Side-chain recognition between a minibinder and a DUF5615 protein

The target, a DUF5615 domain-containing protein from Acidobacteriota, or possibly one domain of it: MIVLDEQLNDAQIARDIARWYKGAVINILQLRPHTRIFDDAIPTLLRTIKQPIFVTINYTDFWKVAPASNNYCIICFKLSANEMYLISELLRRVFSLEEFRTKRSRMGAVVSVRGKSLQTYRAS

The starting binder, 64 residues long: MDELYAAMMRAVDRQDWARAFALGRRYRRYVRSGRATAMERLKYRVFVALMLKEYRQDLRRRNQ

Predicted structure:
């Protein structure tokens, strides 16, 4: 299951991902409606889902801040709001890498995607 | 059931724990009836996890 952060709520983004991704694609707003429940609750939410991949452009709130856990994967894209249309293409490229080819191999990782640069920290 | 779920999450946001628990029990009965979709079963698990996290944080703030 791909869980898109709330800023990625344009249905075209989810449709673009669904063209190549076989699993479910949802926006986190379906699980956490607009409330003041903060980003530090995202790891708790993700632990309720089997092998979720959380996708965000909220880079500074997640990269090197979010705990890595074998219960989920977090992918942080360094993109501006007007670049969100690139998410499907960039995400597909990440999933084509050997390290991230399978659902199991993605778990435990927090991934940073900045241009062509990719960085990762993992649960031990 | 979407309106009930939204009401449950609003109760958590307002820290109205009595209402959050009461609405949560209504949603739980629906989930346990066997009529709930996979998404509705997930929503219940998410609600419980988030409600308990927020409830414990609220108790800590009040008690110091």
């Amino acid at each position: 299951m791909i869980v898109l952060d709330e800023q990625l709520n344009d249905a075209q983004i989810a449709r673009d991902i669904a063209r190549w991704y076989k699993g479910a694609v949802i926006n986190i707003l379906q699980l956490r409606p607009h409330t003041r429940i903060f980003d530090d609750a995202i790891p708790t939410l993700l632990r309720t889902i089997k092998q979720p991949i959380f996708v965000t452009i909220n880079y500074t709130d997640f990269w090197k801040v979010a705990p890595a856990s074998n219960n989920y994967c977090i992918i942080c894209f360094k993109l501006s709001a007007n670049e969100m249309y690139l998410i499907s293409e960039l995400l597909r490229r990440v999933f084509s890498l050997e390290e991230f080819r399978t659902k199991r191999s993605r778990m435990g990782a927090v991934v940073s995607v900045r241009g062509k640069s990719l960085q990762t920290y993992r649960a031990s | 059931m979407d309106e009930l779920y939204a009401a449950m999450m609003r109760a958590v946001d307002r820290q109205d724990w009595a209402r959050a628990f009461a609405l949560g029990r209504r949603y739980r009965r629906y989930v346990r009836s066997g009529r709930a979709t996979a998404m509705e079963r997930l929503k219940y698990r998410v609600f419980v996890a988030l409600m308990l996290k927020e409830y414990r944080q609220d108790l800590r703030r009040r008690n110091q």

The site on the target combines nonpolar residues, including M1, I26, L31, L45 and I49, with a largely polar loop running from R32 to F38 and a helical face bearing D40, A41, T44 and T48. The binder approaches with its first and third helices. From the first, Y5 hydrogen bonds to the backbone of target L31, while M9 and D13 lie along the loop. From the third, M39, L42, V46, L50 and K53 rest on the target, and R45 hydrogen bonds to the backbone of target T48.

All structures and effects described here are computed, and none has been confirmed by experiment. Each step mutates the reference, the best design so far, which at first is the starting binder.

The first step changes K to Y at position 43, K to M at position 53 and Q to H at position 57. The mutant is predicted to bind far less avidly than the reference. Y43 settles against target L31, which the lysine only grazed. M53 stays on target A41 and T44, but it and H57 both lose touch with D40. Removing a positive charge near that carboxylate may be costly, although the three mutations cannot be separated.

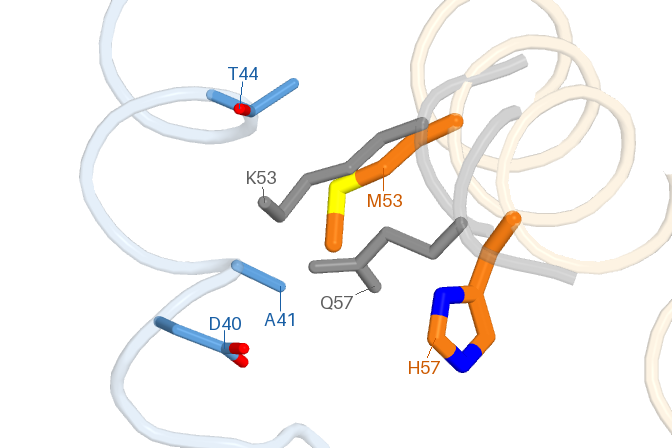
K to M at position 53 and Q to H at position 57 near target D40, A41 and T44, with old side chains gray, new ones orange and target residues blue. Dashes in these pictures mark polar contacts in a single prediction; a bond that most other predictions lack is treated as absent in the text.

Under K to N at position 43 alone, the interface is expected to become much weaker. No reliable bound arrangement emerges. The lysine's faint contact with target Q30 and L31 hardly explains so large an effect, though asparagine is a poorer helix former and might unsettle the third helix.

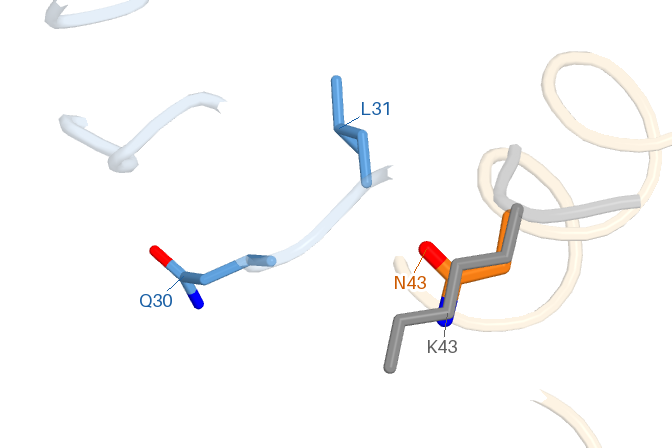
K to N at position 43, with target Q30 and L31.

The next step combines V to R at position 12, Q to R at position 15 and L to K at position 50, and the computed call is strongly unfavorable. The binder's placement becomes uncertain. Of the three original residues, only L50 has steady target contacts, with T44 and L45. A charge on that largely nonpolar patch is a plausible cause, but the arginines may contribute.

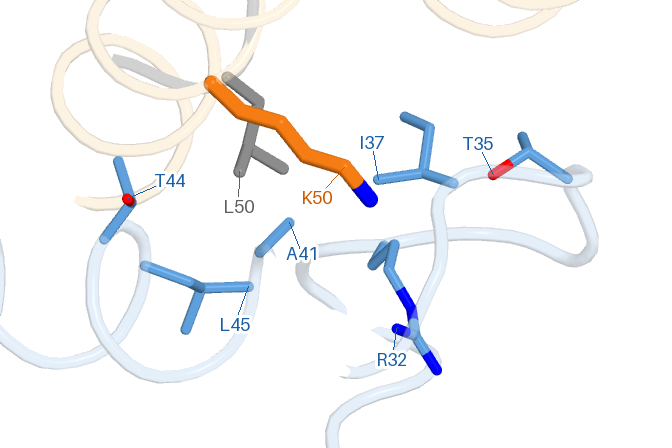
L to K at position 50, laid onto the earlier design's pose, among target R32, T35, I37, A41, T44 and L45.

For the variant with R to E at position 45, predicted affinity falls steeply. Again there is no dependable model of the complex. Arginine can donate a hydrogen bond to a backbone carbonyl, as it appears to do at target T48, whereas the shorter, negatively charged glutamate cannot.

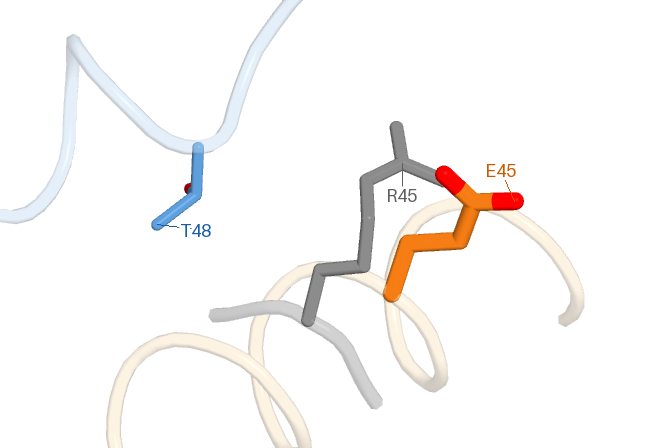
R to E at position 45, beside target T48.

Once L to F at position 42 is made, the binder is expected to grip much more loosely. The leucine sits among target M1, L31, T48 and I49, and the phenylalanine keeps all but T48. Binder A49 now reaches T48, but R45 loses its hydrogen bond and V46 leaves target L31 and L45. The rigid ring seems too bulky for this recess and probably shifts the helix.

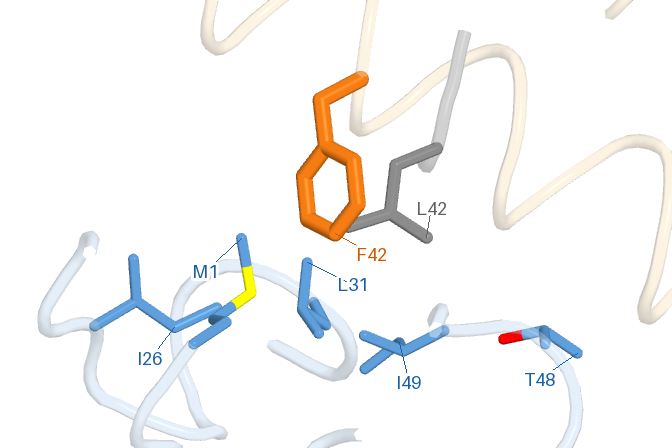
L to F at position 42, among target M1, I26, L31, T48 and I49.

The mutant with R to G at position 45 should, by prediction, bind far less avidly. It too has no well-defined bound position. Glycine adds no negative charge, so the simplest reading of both substitutions here is that the arginine's bond to target T48 matters. Glycine may also loosen the helix.

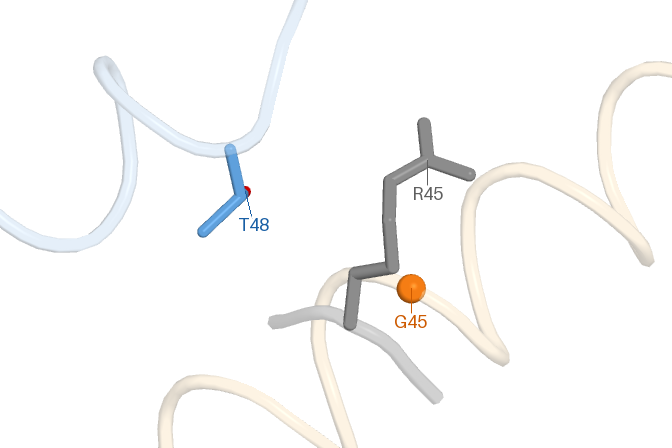
R to G at position 45, beside target T48.

Under M to W at position 9, the modelled interface becomes stronger. Tryptophan keeps the methionine's packing on target R32 and P33 and adds a hydrogen bond to the L31 backbone. Its broad ring suits the flat surfaces of arginine and proline. Binder E54 gains a salt bridge with R32, which D13 now also engages. Some packing is lost, by binder Y5 on P33, D13 on T35 and L42 on T48, but this design becomes the reference.

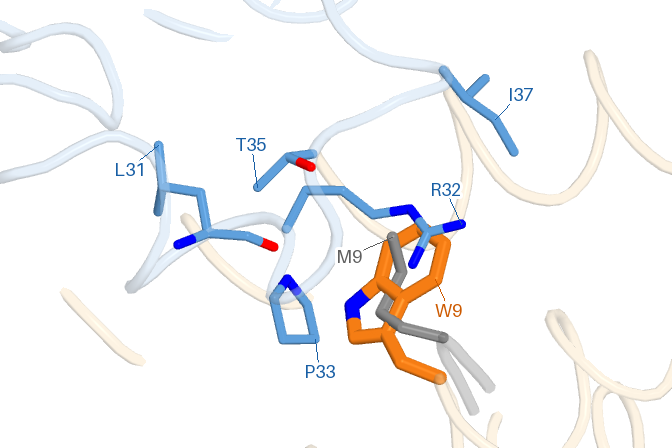
M to W at position 9, with target L31, R32, P33, T35 and I37.

For V to E at position 12, the computed verdict is unfavorable. The valine only brushes target R32, whereas the glutamate forms a salt bridge with it, and binder Y5 and R45 gain packing. These gains do not explain the decline. Possibly R32, already paired with binder D13 and E54, has little to offer another carboxylate.

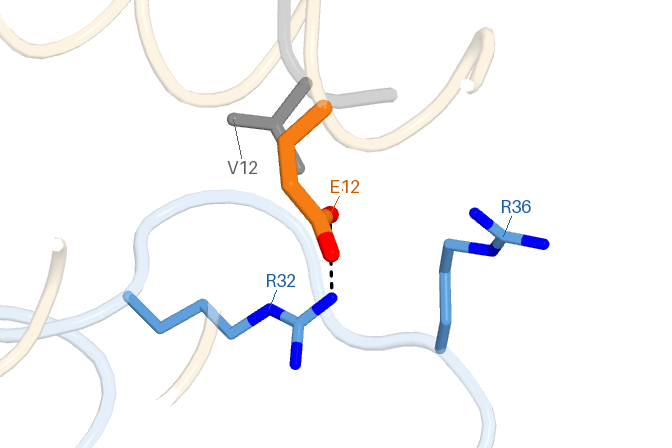
V to E at position 12, near target R32 and R36.

With D to E at position 13, R to Y at position 45 and K to M at position 53, predicted affinity drops sharply. E13 hydrogen bonds to target T35 in place of the aspartate's salt bridge with R32. Y45 scarcely reaches target T48 and loses the backbone bond, while M53 preserves the packing on A41 and T44. The earlier steps cast suspicion on position 45, without isolating it here.

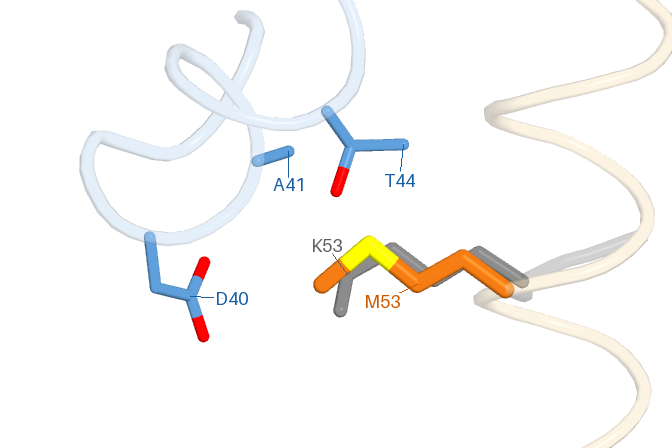
K to M at position 53, with target D40, A41 and T44.

After L to Q at position 59, the binder is predicted to hold the target about as tightly as before. Neither side chain makes a lasting target contact, which probably explains the indifference to polarity. The reference keeps its leucine.

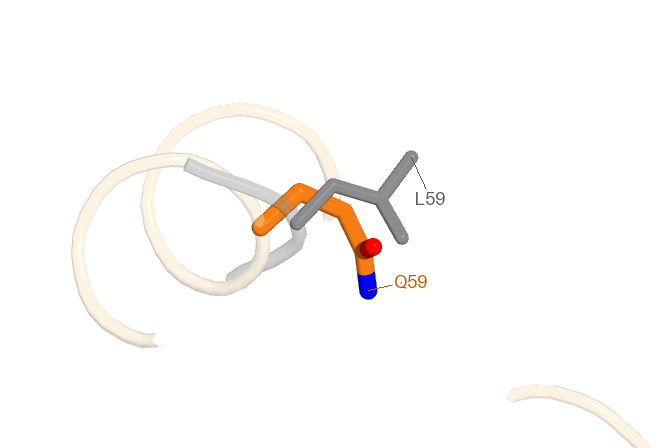
L to Q at position 59, with no target residue close enough to be drawn.

The mutant with D to S at position 13, L to M at position 50 and K to E at position 53 is expected to bind much less avidly. S13 gives up the salt bridge with target R32 and only skims T35. M50 retains target R32 and L45 but loses T44, and binder W9 loses its hydrogen bond. E53 leaves A41 and T44, perhaps repelled by target D40. Any of these losses could contribute.

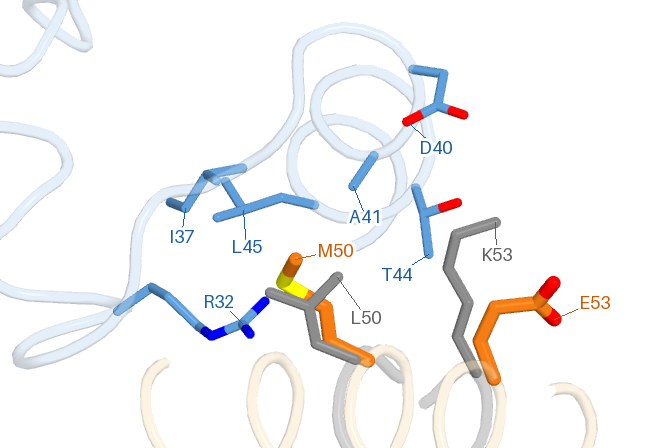
L to M at position 50 and K to E at position 53, among target R32, I37, D40, A41, T44 and L45.

Under K to L at position 53, the modelled interface is neither stronger nor weaker. Leucine rests on target A41 but misses T44, and binder Y5 regains P33. A positive charge therefore seems dispensable here, and the large declines in the variants containing M53 may owe more to the accompanying mutations. The lysine is retained.

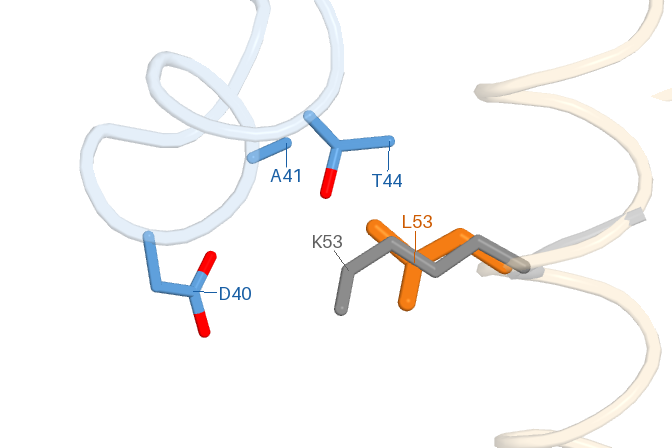
K to L at position 53, with target D40, A41 and T44.

Together, D to E at position 13, M to N at position 39 and E to L at position 54 are computed to be highly unfavorable. Positions 13 and 54 both lose their salt bridges to target R32, with E13 lying against T35 instead. N39 abandons target I26, and the hydrogen bond from binder W9 disappears. Stripping R32 of its acidic partners is a likely cost, though it is not tested alone.

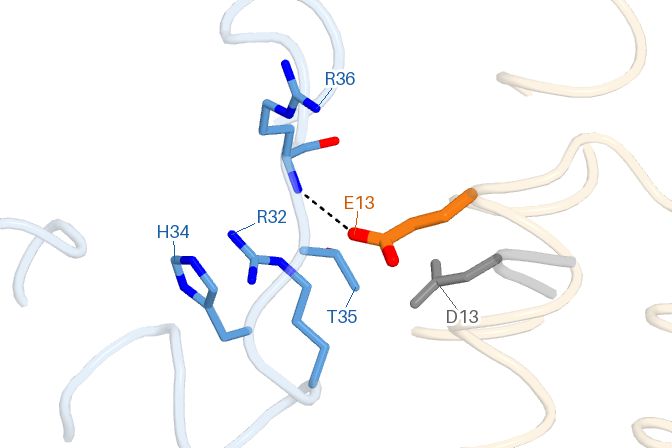
D to E at position 13, near target R32, H34, T35 and R36.

For the variant with A to D at position 6, predicted affinity rises. Alanine makes no steady contact, whereas aspartate packs against target H34 and hydrogen bonds to it. Binder L42 also recovers its contact with target T48. A larger, polar residue appears to suit the loop histidine, and this design, carrying D6 and W9, becomes the reference.

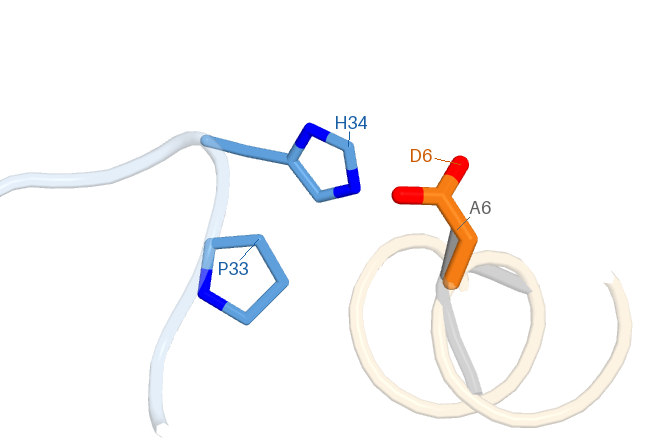
A to D at position 6, beside target P33 and H34.

Once R to T at position 10 is made, the expected grip is much the same. The arginine lies against target H34, which the shorter threonine hardly reaches. Binder D13 trades a hydrogen bond to target T35 for one to H34, and W9 loses its bond to L31. These rearrangements appear to balance, and R10 stays.

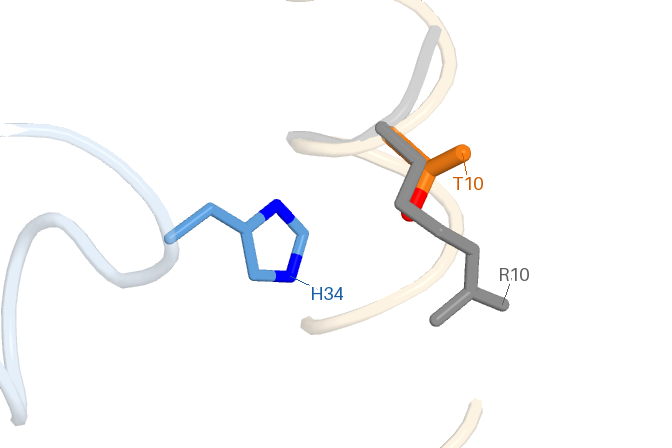
R to T at position 10, beside target H34.

The mutant with D to Q at position 6 is predicted to bind as the reference does. Glutamine keeps both the packing and the hydrogen bond at target H34 and extends to P33, while binder D13 also bonds to H34. The benefit at position 6 thus seems to come from polar contact rather than negative charge. D6 is kept.

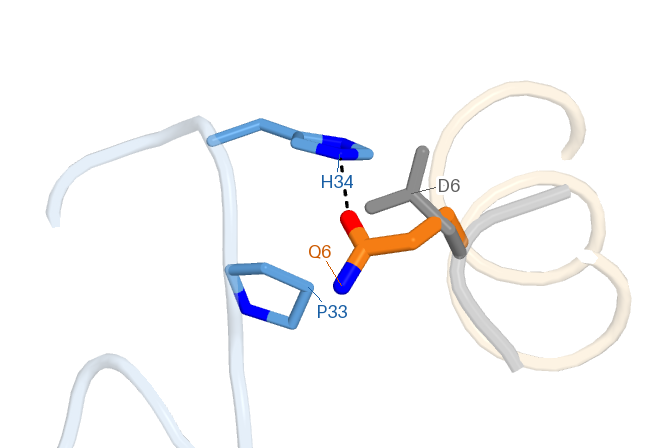
D to Q at position 6, beside target P33 and H34.

Under R to H at position 10, the computed interface stays about as strong. Like threonine, histidine makes only glancing contact with target H34, and binder D13 again picks up a hydrogen bond there. The arginine's packing appears to be replaceable, and the reference is unchanged.

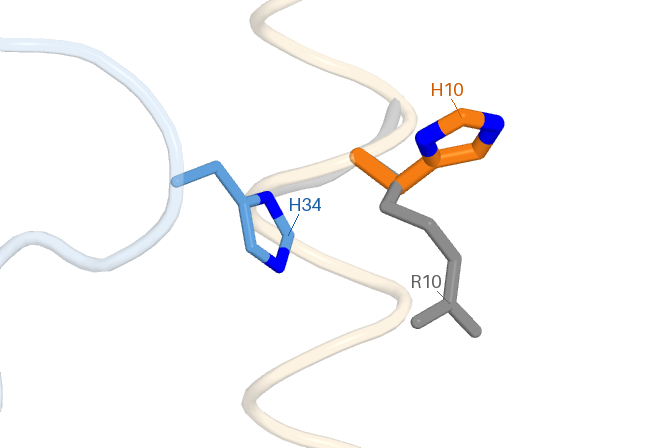
R to H at position 10, beside target H34.

A step combining F to R at position 21, L to P at position 52 and Q to R at position 57 is computed to be favorable. Positions 21 and 52 have no steady target contact before or after, although a proline could bend the third helix. R57 reaches the target where glutamine did not, lying on the ring of F38 and forming a salt bridge with D40. Binder Y5 regains target P33, and W9 loses its hydrogen bond. All three mutations pass into the new reference, with the credit undivided.

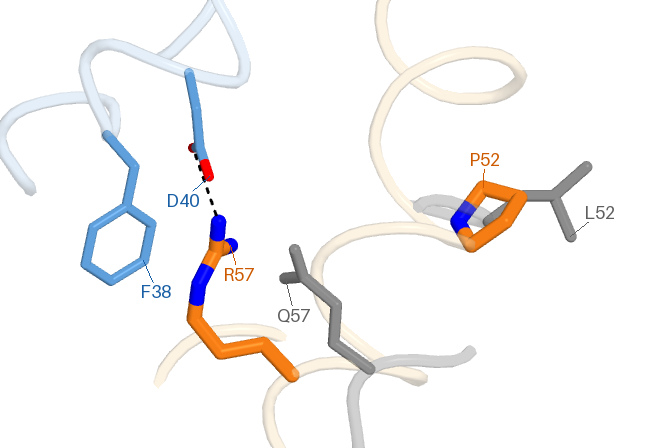
Q to R at position 57 and L to P at position 52, with target F38 and D40.

For the variant with R to N at position 57, predicted affinity falls. The short, neutral asparagine reaches neither target F38 nor D40. Binder K53 also loses its packing on A41 and T44, and E54 its salt bridge with R32. This suggests that R57 helps hold this end of the helix on the target, and it is retained. The roles of R21 and P52 remain unresolved.

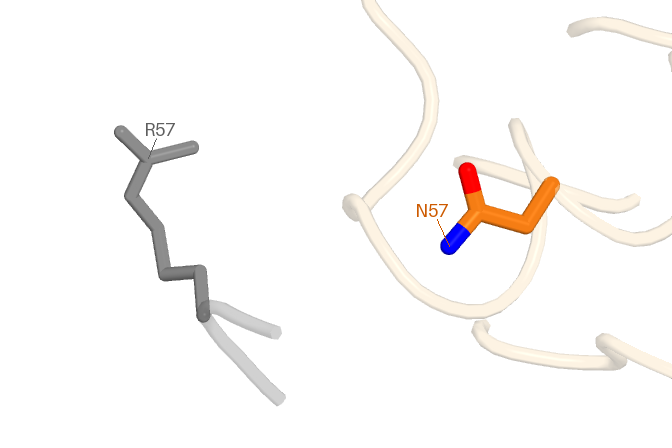
R to N at position 57, with the old binder laid onto the new pose and no target residue close enough to be drawn.

The best design overall carries D6, W9, R21, P52 and R57. It is predicted to bind far better than the starting binder, with a confidently modelled interface. Its sequence is: MDELYDAMWRAVDRQDWARARALGRRYRRYVRSGRATAMERLKYRVFVALMPKEYRRDLRRRNQ

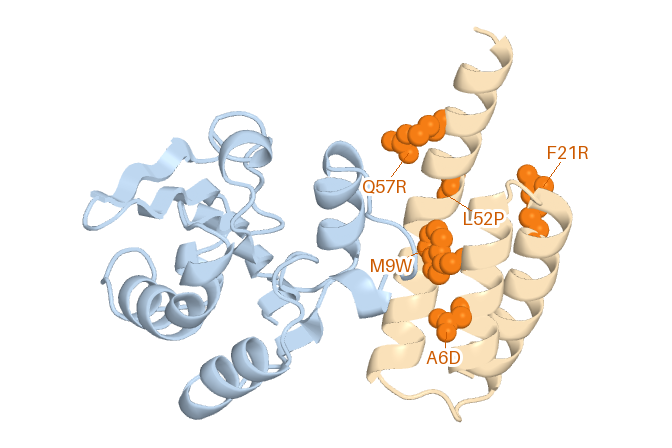
The whole final complex, with the target pale blue, the binder pale orange and the side chains that differ from the start as orange spheres.

Against this target, the predictions favor a closely fitted aliphatic center on the binder's third helix. L42 occupies the recess formed by target M1, L31, T48 and I49, with V46 and L50 continuing the packing across L31 and L45. Arginine at position 45 bonds to the T48 backbone, and lysine is preferred at position 43 for reasons the contacts leave unclear.

Along the target's loop, they favor Y5 against L31 and P33, tryptophan at position 9 over R32 and P33, and a polar residue, aspartate or glutamine, at position 6 for H34. The tryptophan's hydrogen bond comes and goes, so its broad surface may matter more. Binder D13 and E54 pair with target R32, though neither is tested alone, and arginine at position 57 supplies the length and charge to engage both F38 and D40. Binder positions 10 and 59 appear tolerant, and position 53 accepts leucine.

The predictions argue against phenylalanine at position 42, asparagine at 43 or 57, replacing R45, and adding a further acid at position 12. On the weaker evidence of combined mutations, they also discourage a charge at position 50 and an acid at position 53, close to target D40.